Antibody Fv designs against a LysR family regulator from Leuconostoc mesenteroides

The binder covered a patch formed by the target's N-terminus, two helices and the loop following the first of them. This surface mixed hydrophobic and aromatic side chains with charged and polar ones. The target was a LysR family transcriptional regulator from Leuconostoc mesenteroides, possibly a single domain of it. All complexes were computer models, and every binding outcome was a prediction drawn from them, not a measurement.

Target sequence: MEIKQLEYFVTAHNCGSLSKAAAKLFTTQPNVSRVIKLFEQELGSPLFERTSKGLKLTAYGKSIYSYAKKF

Starting Fv: VH: EVKLVESGGGLVKPGGSLKLSCAASGFSISKYLTSWVRQTADKRLEWVASIDMFGVILYSGSVKGRFTISRDIARNILYLQMSSLRSEDTAMYYCARLPFGRSKSAHWGQGTLVTVSS VL: DVVVTQTPLSLPVSLGDQASISCRSSEVPDDSYFKRYIEWYLQKPGQSPKLLIYKNSNRAPGVPDRFSGSGSGTDFTLKISRVEAEDLGVYYCFDRYRLRYKFGGGTKLEIK

Predicted complex (target, then binder):
Amino acid sequence: MEIKQLEYFVTAHNCGSLSKAAAKLFTTQPNVSRVIKLFEQELGSPLFERTSKGLKLTAYGKSIYSYAKKF
Amino acid sequence: EVKLVESGGGLVKPGGSLKLSCAASGFSISKYLTSWVRQTADKRLEWVASIDMFGVILYSGSVKGRFTISRDIARNILYLQMSSLRSEDTAMYYCARLPFGRSKSAHWGQGTLVTVSS
Amino acid sequence: DVVVTQTPLSLPVSLGDQASISCRSSEVPDDSYFKRYIEWYLQKPGQSPKLLIYKNSNRAPGVPDRFSGSGSGTDFTLKISRVEAEDLGVYYCFDRYRLRYKFGGGTKLEIK
């Protein structure tokens, strides 16, 4: 697990959109999506609920976000 | 060399409390998945609680609300505060570092016995 | 609640036999996004559990190649090609799917 995965996750939540996060991270939306997917697969739990509009954190995602906000 | 040493087990009456400690050496507990796993007299294993490198805590349903996992990173100690103890909490309690992320190994202590009996 | 079932509960063998132990999770995966990874542990008498297999099929360091793990989805198998005396004890599978951590009930490998 790498700092980049955490940074992409935090930025995606803060922006509320993968496209806006990609703009802030100077990368593409598919790359942001891929990095977050790899992070979720490594953690074993989804960070976002993607079945509705916008990016909504799962309970697990909220826990990791709270940790990341401190650093 | 990775080592985990549990302590604090003993005999407790139902409804009582007990705090277990796990002294870790050879690694930093802040960088790994560390857990409490218990084994009852019938040899069944039950995962109890974990805390990961992000500080995310998970509890089994059987102990949620009664047990609290915590750690002292500076002293490299993992804790389990047990409250409202029941006879079914009687077990050997192991401290373990489990595989997670890049870690491909597991390390278990020798265990500390908790007996909950009148 | 997830149930992880091991079969058989007791496996009497002669030294040199092949042995096969099954682990089944009651939770069917809801998609292919998250892969179920299980671990296999051996607990010898008087000792704490020791890791044999992680991520379904990878042997932990120092584990002899007579141990092999296989399976996917809900069904997993540990095989021992030629049982030795040091292999006797209780075997546990450990299901970690989606952070729902459950041990199987154990399989005692013992001499006939």

HC and LC mark the binder's heavy and light chains, each numbered sequentially, and residues without a chain label belong to the target. Each design was built on and compared with the baseline, the best design up to that point.

1. HC F100L + LC L99F changed CDR-H3, where the phenylalanine lay against M1 and L43, and CDR-L3, where the leucine rested on S45 and Y60. The design ranked lower and was dropped. HC L100 only grazed E42 and L43, while LC F99 kept the leucine's partners. Reduced hydrophobic cover of M1 and L43 may have been the cost, though the bulkier ring could also have contributed.

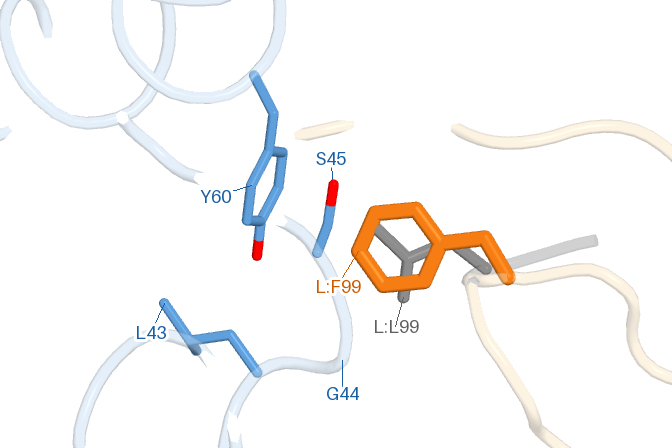
LC L99F near L43, G44, S45 and Y60, with the old side chain gray, the new one orange and target residues blue. Only one of the repeated predictions is pictured each time, with dashes for its possible hydrogen bonds; the description keeps to bonds found in a majority of the models.

2. LC R98V + LC L99G altered neighbors in CDR-L3. The arginine had brushed G44 and P46, and the leucine had packed against S45 and Y60. The pair ranked far worse and was discarded. No reliable pose emerged, so new contacts could not be read. Removing the leucine side chain and loosening the backbone with glycine plausibly undermined this loop's fit.

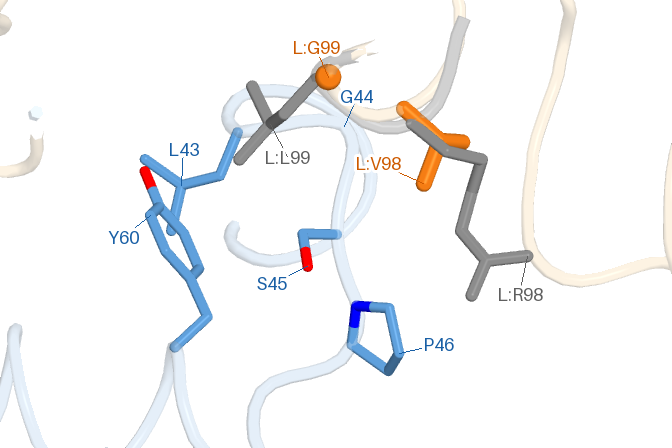
LC R98V + LC L99G with L43, G44, S45, P46 and Y60.

3. HC F54I + HC G101R replaced a CDR-H2 ring nestled among M1, F39, L43, I64 and Y67, and a CDR-H3 glycine that scarcely reached M1 and E42. This was predicted to destabilize the complex severely, and the baseline stayed. The model found no convincing placement. Isoleucine may have filled the hydrophobic pocket poorly, or the long, charged arginine may not have fit nearby.

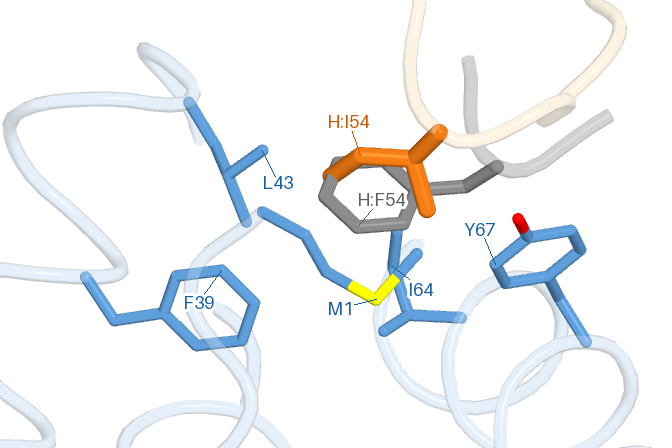
HC F54I among M1, F39, L43, I64 and Y67.

4. HC F100Y + HC R102S changed the CDR-H3 ring on M1 and L43 and the arginine that formed a salt bridge with E2. The ranking was essentially unchanged, so neither was kept. HC Y100 retained L43, and HC S102 made a backbone hydrogen bond with E42. The salt bridge seemed replaceable, perhaps because exposed ion pairs compete with water.

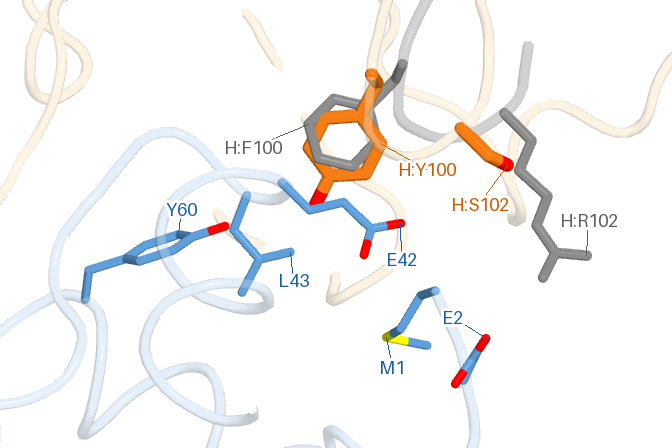
HC F100Y + HC R102S beside M1, E2, E42, L43 and Y60.

5. LC D31V + LC F34L lay in CDR-L1. The aspartate had no stable partner, while the phenylalanine spread over E40, Q41, G44, S45 and P46. The design ranked higher and became the baseline. LC V31 packed on P46, and LC L34 settled on Q41 and G44. LC K35 and LC Y37 took over from LC Y33 at Q41, through a backbone hydrogen bond and packing respectively, and LC Y33 gained a hydrogen bond to R50. A nonpolar partner for the proline and less negative charge near an acidic helix could explain the gain, but the mutations were not tested apart.

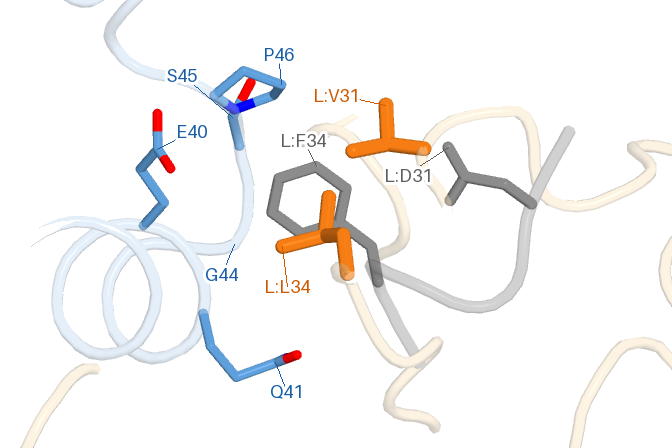
LC D31V + LC F34L along E40, Q41, G44, S45 and P46.

6. HC V56D + LC L99F changed residues flanking Y60: the CDR-H2 valine packed on it, as did the leucine, which also met S45. The predicted effect was strongly negative, and both were rejected. The model could not settle on a pose. Pressing a carboxylate against an aromatic ring was probably costly, although LC L99F had also been part of the lower-ranked design 1.

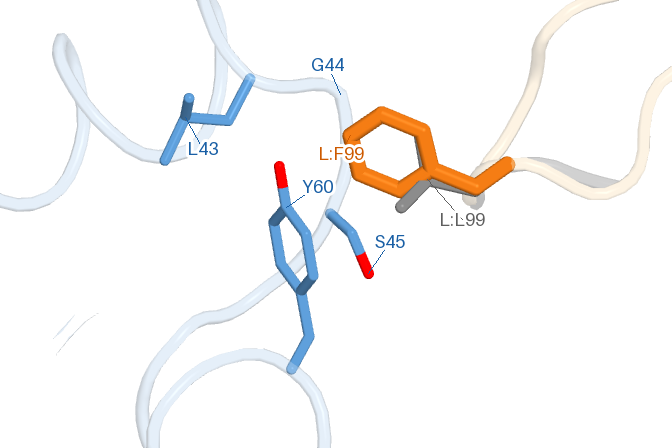
LC L99F overlaid on the baseline's pose, with L43, G44, S45 and Y60.

7. HC V56L + LC L99Y enlarged the same valine on Y60 and leucine on S45 and Y60. The modelled interaction got much weaker, leaving the baseline in place. Both new residues kept their predecessors' partners, while LC Y33 lost its bond to R50 and LC L34 shifted. These contacts did not explain so large a drop; crowding around Y60 was one possibility.

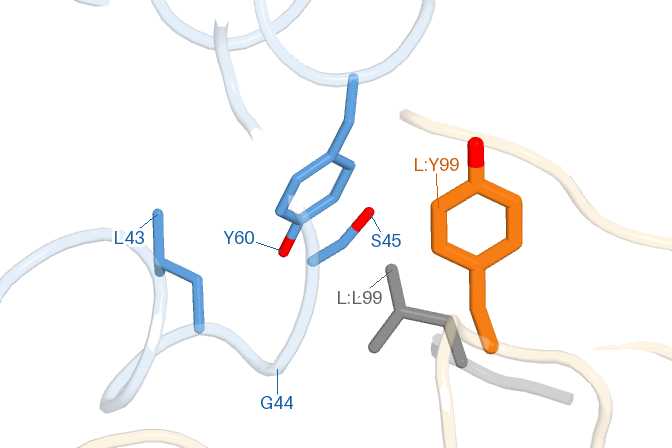
LC L99Y beside L43, G44, S45 and Y60.

8. HC G101M + LC Y97E replaced the glycine at the edge of M1 and E42 and a CDR-L3 tyrosine that only skimmed G44. The design ranked level with the baseline and was set aside. HC M101 reached E2, F39, E42 and L43, but HC F54 lost M1, and LC E97 found no lasting partner. The added packing may have been offset by those losses.

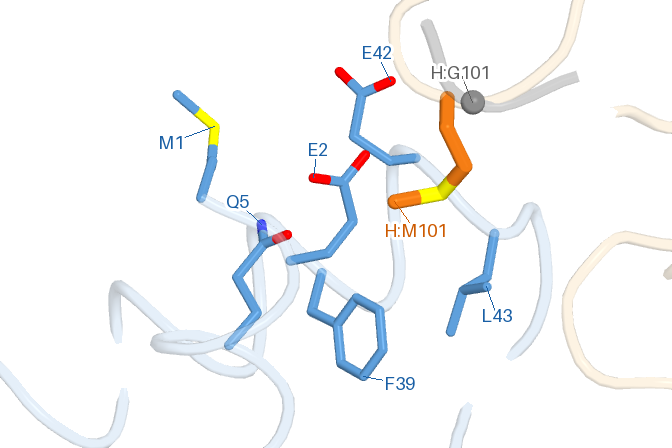
HC G101M with M1, E2, Q5, F39, E42 and L43.

9. HC D52Q + HC G101L changed a CDR-H2 aspartate in faint contact with Y60 and the glycine near M1 and E42. The pair was predicted to stabilize the complex and was carried forward as the new baseline. HC Q52 both hydrogen-bonded to Y60 and packed on it, and HC L101 lay against E42, though LC Y33 lost its bond to R50. The longer, neutral glutamine may have suited the tyrosine while the leucine filled spare room. Neither could be credited alone.

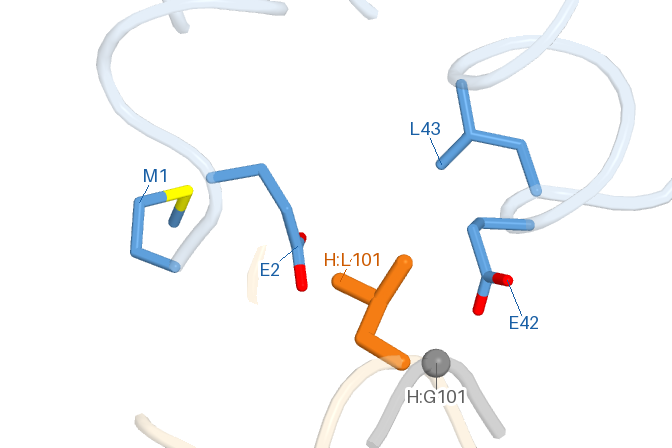
HC G101L near M1, E2, E42 and L43.

10. HC R102K + LC L99N replaced the arginine paired with E2 and the leucine on S45 and Y60. The predicted effect was neutral, and the baseline stood. HC K102 barely reached M1 and E2, and LC N99 only brushed L43, G44, S45 and Y60. The contacts did not explain why looser packing cost so little, though asparagine is close to leucine in size.

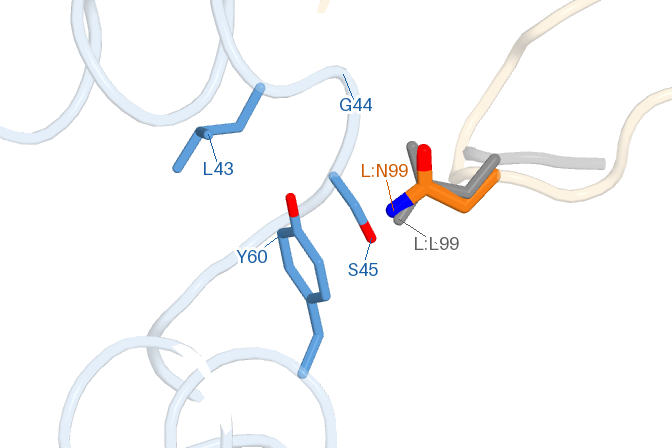
LC L99N next to L43, G44, S45 and Y60.

11. HC R102N + LC Y33R changed the partner of E2 and a CDR-L1 tyrosine that lay on K37 and E40 and hydrogen-bonded to the latter. The ranking hardly moved, and neither was adopted. HC N102 packed on M1 and hydrogen-bonded to its backbone, while LC R33 sat near the like-charged R50. New packing by LC S32 on P46 and LC L34 on E40 and S45 may have offset the repulsion.

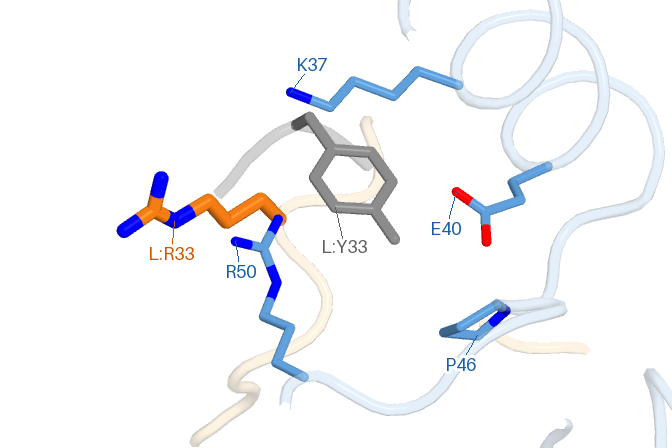
LC Y33R near K37, E40, P46 and R50.

12. HC F100Y + HC R102L altered the ring now resting on L43 and the arginine bridging to E2. This design ranked worse and was not kept. HC Y100 made only glancing contact with L43 and Y60, and HC L102 with M1. Since HC F100Y had been tolerated in design 4, suspicion fell on the leucine, which could not hydrogen-bond through its side chain, but the baseline had also changed since then.

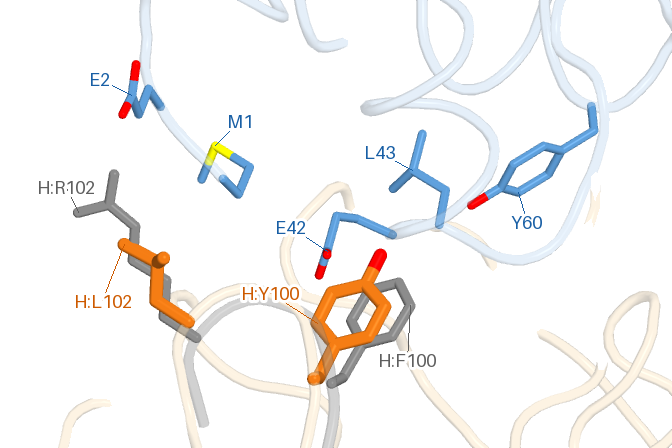
HC F100Y + HC R102L with M1, E2, E42, L43 and Y60.

13. LC R98Q + LC L99G replaced the arginine, which now packed on P46 and shared a backbone-to-backbone hydrogen bond with G44, and the leucine on S45 and Y60. The modelled interaction got weaker, so the baseline was retained. LC Q98 kept the backbone bond but lost P46, and LC G99 barely met G44. As in design 2, the missing side chain at LC position 99 was a likely cause, though not an isolated one.

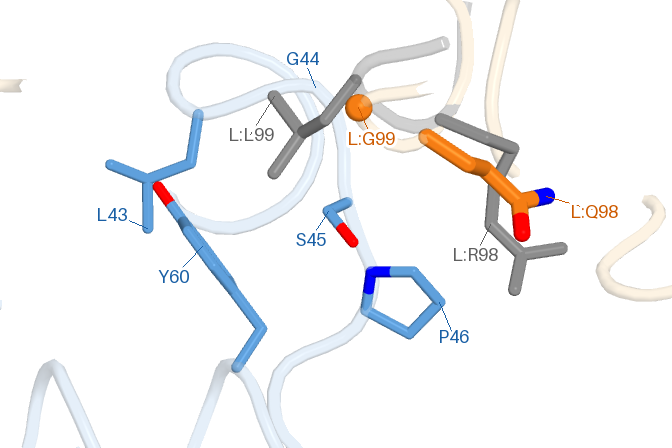
LC R98Q + LC L99G along L43, G44, S45, P46 and Y60.

14. HC L101V + LC Y33W changed the leucine on E42 and the tyrosine on K37 and E40. The design ranked about even and was passed over. HC V101 still met E42, and LC W33 covered K37, E40 and R50. The tyrosine's hydrogen bond to E40 disappeared, as did a salt bridge between LC K55 and E42. Broader aromatic packing may have balanced those losses.

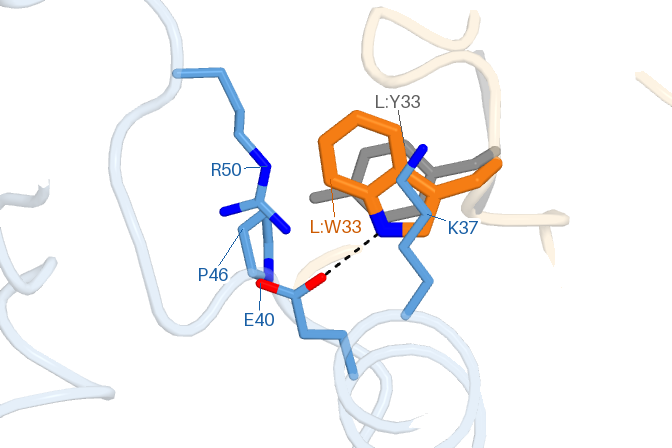
LC Y33W against K37, E40, P46 and R50.

15. LC Y33R + LC L34M replaced the tyrosine on K37 and E40 and the leucine on Q41 and G44. The predicted effect was negative, and the pair was dropped. LC M34 kept the leucine's partners and added S45, but LC R33 lay near both K37 and R50. LC V31 lost P46, and HC V56 lost S63. Repulsion may have been greater than in design 11, where the arginine was close only to R50, although the methionine could have shared the blame.

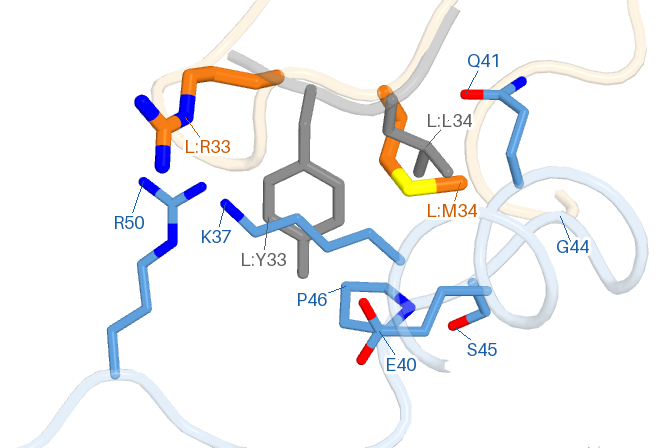
LC Y33R + LC L34M with K37, E40, Q41, G44, S45, P46 and R50.

16. HC R102N + LC Y37L changed the arginine paired with E2 and a CDR-L1 tyrosine packed on Q41. The modelled interaction stayed about as strong, and the baseline held. HC N102 again hydrogen-bonded to the backbone of M1, while LC L37 scarcely reached Q41. A polar contact with the N-terminus apparently could stand in for the salt bridge.

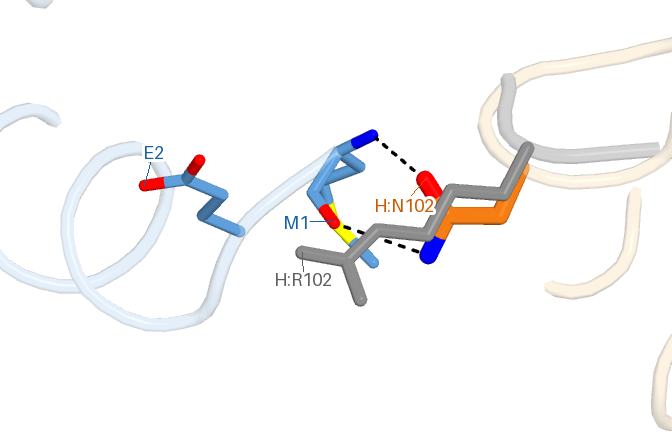
HC R102N beside M1 and E2.

17. LC Y97W + LC R98K replaced the tyrosine skimming G44 and the arginine that bonded to G44 and packed on P46. No clear change in rank followed, and neither was taken up. LC W97 had no steady contact. LC K98 kept the backbone bond, which needs no particular side chain, and LC L34 moved onto S45 and P46, perhaps covering for the arginine.

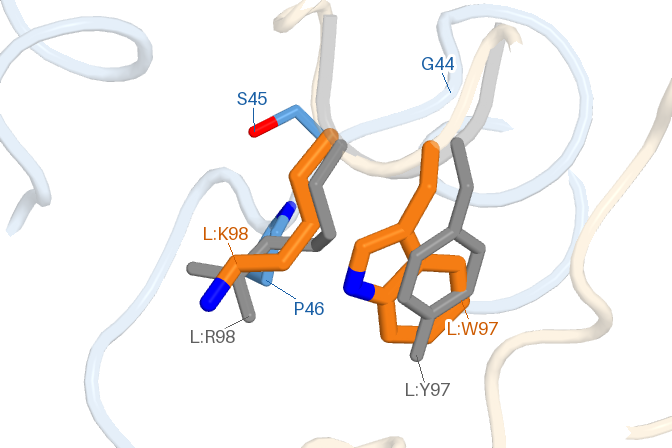
LC Y97W + LC R98K near G44, S45 and P46.

Design 9 was the best overall, carrying HC D52Q + HC G101L together with LC D31V + LC F34L. It ranked far higher than the starting Fv, and its interface was predicted with moderate confidence.

Final Fv: VH: EVKLVESGGGLVKPGGSLKLSCAASGFSISKYLTSWVRQTADKRLEWVASIQMFGVILYSGSVKGRFTISRDIARNILYLQMSSLRSEDTAMYYCARLPFLRSKSAHWGQGTLVTVSS VL: DVVVTQTPLSLPVSLGDQASISCRSSEVPDVSYLKRYIEWYLQKPGQSPKLLIYKNSNRAPGVPDRFSGSGSGTDFTLKISRVEAEDLGVYYCFDRYRLRYKFGGGTKLEIK

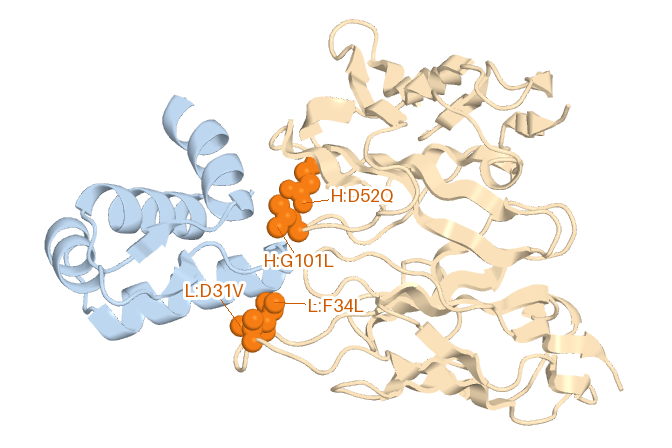
The final complex, with the target pale blue, the binder pale orange and side chains that differ from the start as orange spheres.

The predictions favored a binder that covered the target's hydrophobic patch without crowding it, though paired mutations left each position's role an inference. HC F54 supplied an aromatic ring for M1, L43, I64 and Y67, supported by HC F100 on L43. Around Y60, the preferred set was a neutral hydrogen-bonding HC Q52, a compact HC V56 and a medium-sized LC L99, where asparagine was also tolerated. Leucine or valine at HC 101 suited E42.

Along the helix end and loop, the models favored aliphatic LC V31 on P46 and LC L34 on Q41 and G44, an aromatic LC 33 over K37 and E40, and the backbone bond from LC 98 to G44. HC 102 accepted several polar side chains and did not appear to need its salt bridge with E2.

The predictions argued against glycine or aromatic rings at LC 99, added charge or bulk at HC 56, and aliphatic replacements for HC F54 or HC F100. They also suggested caution with leucine at HC 102, arginine at HC 101, and positive charge near both K37 and R50.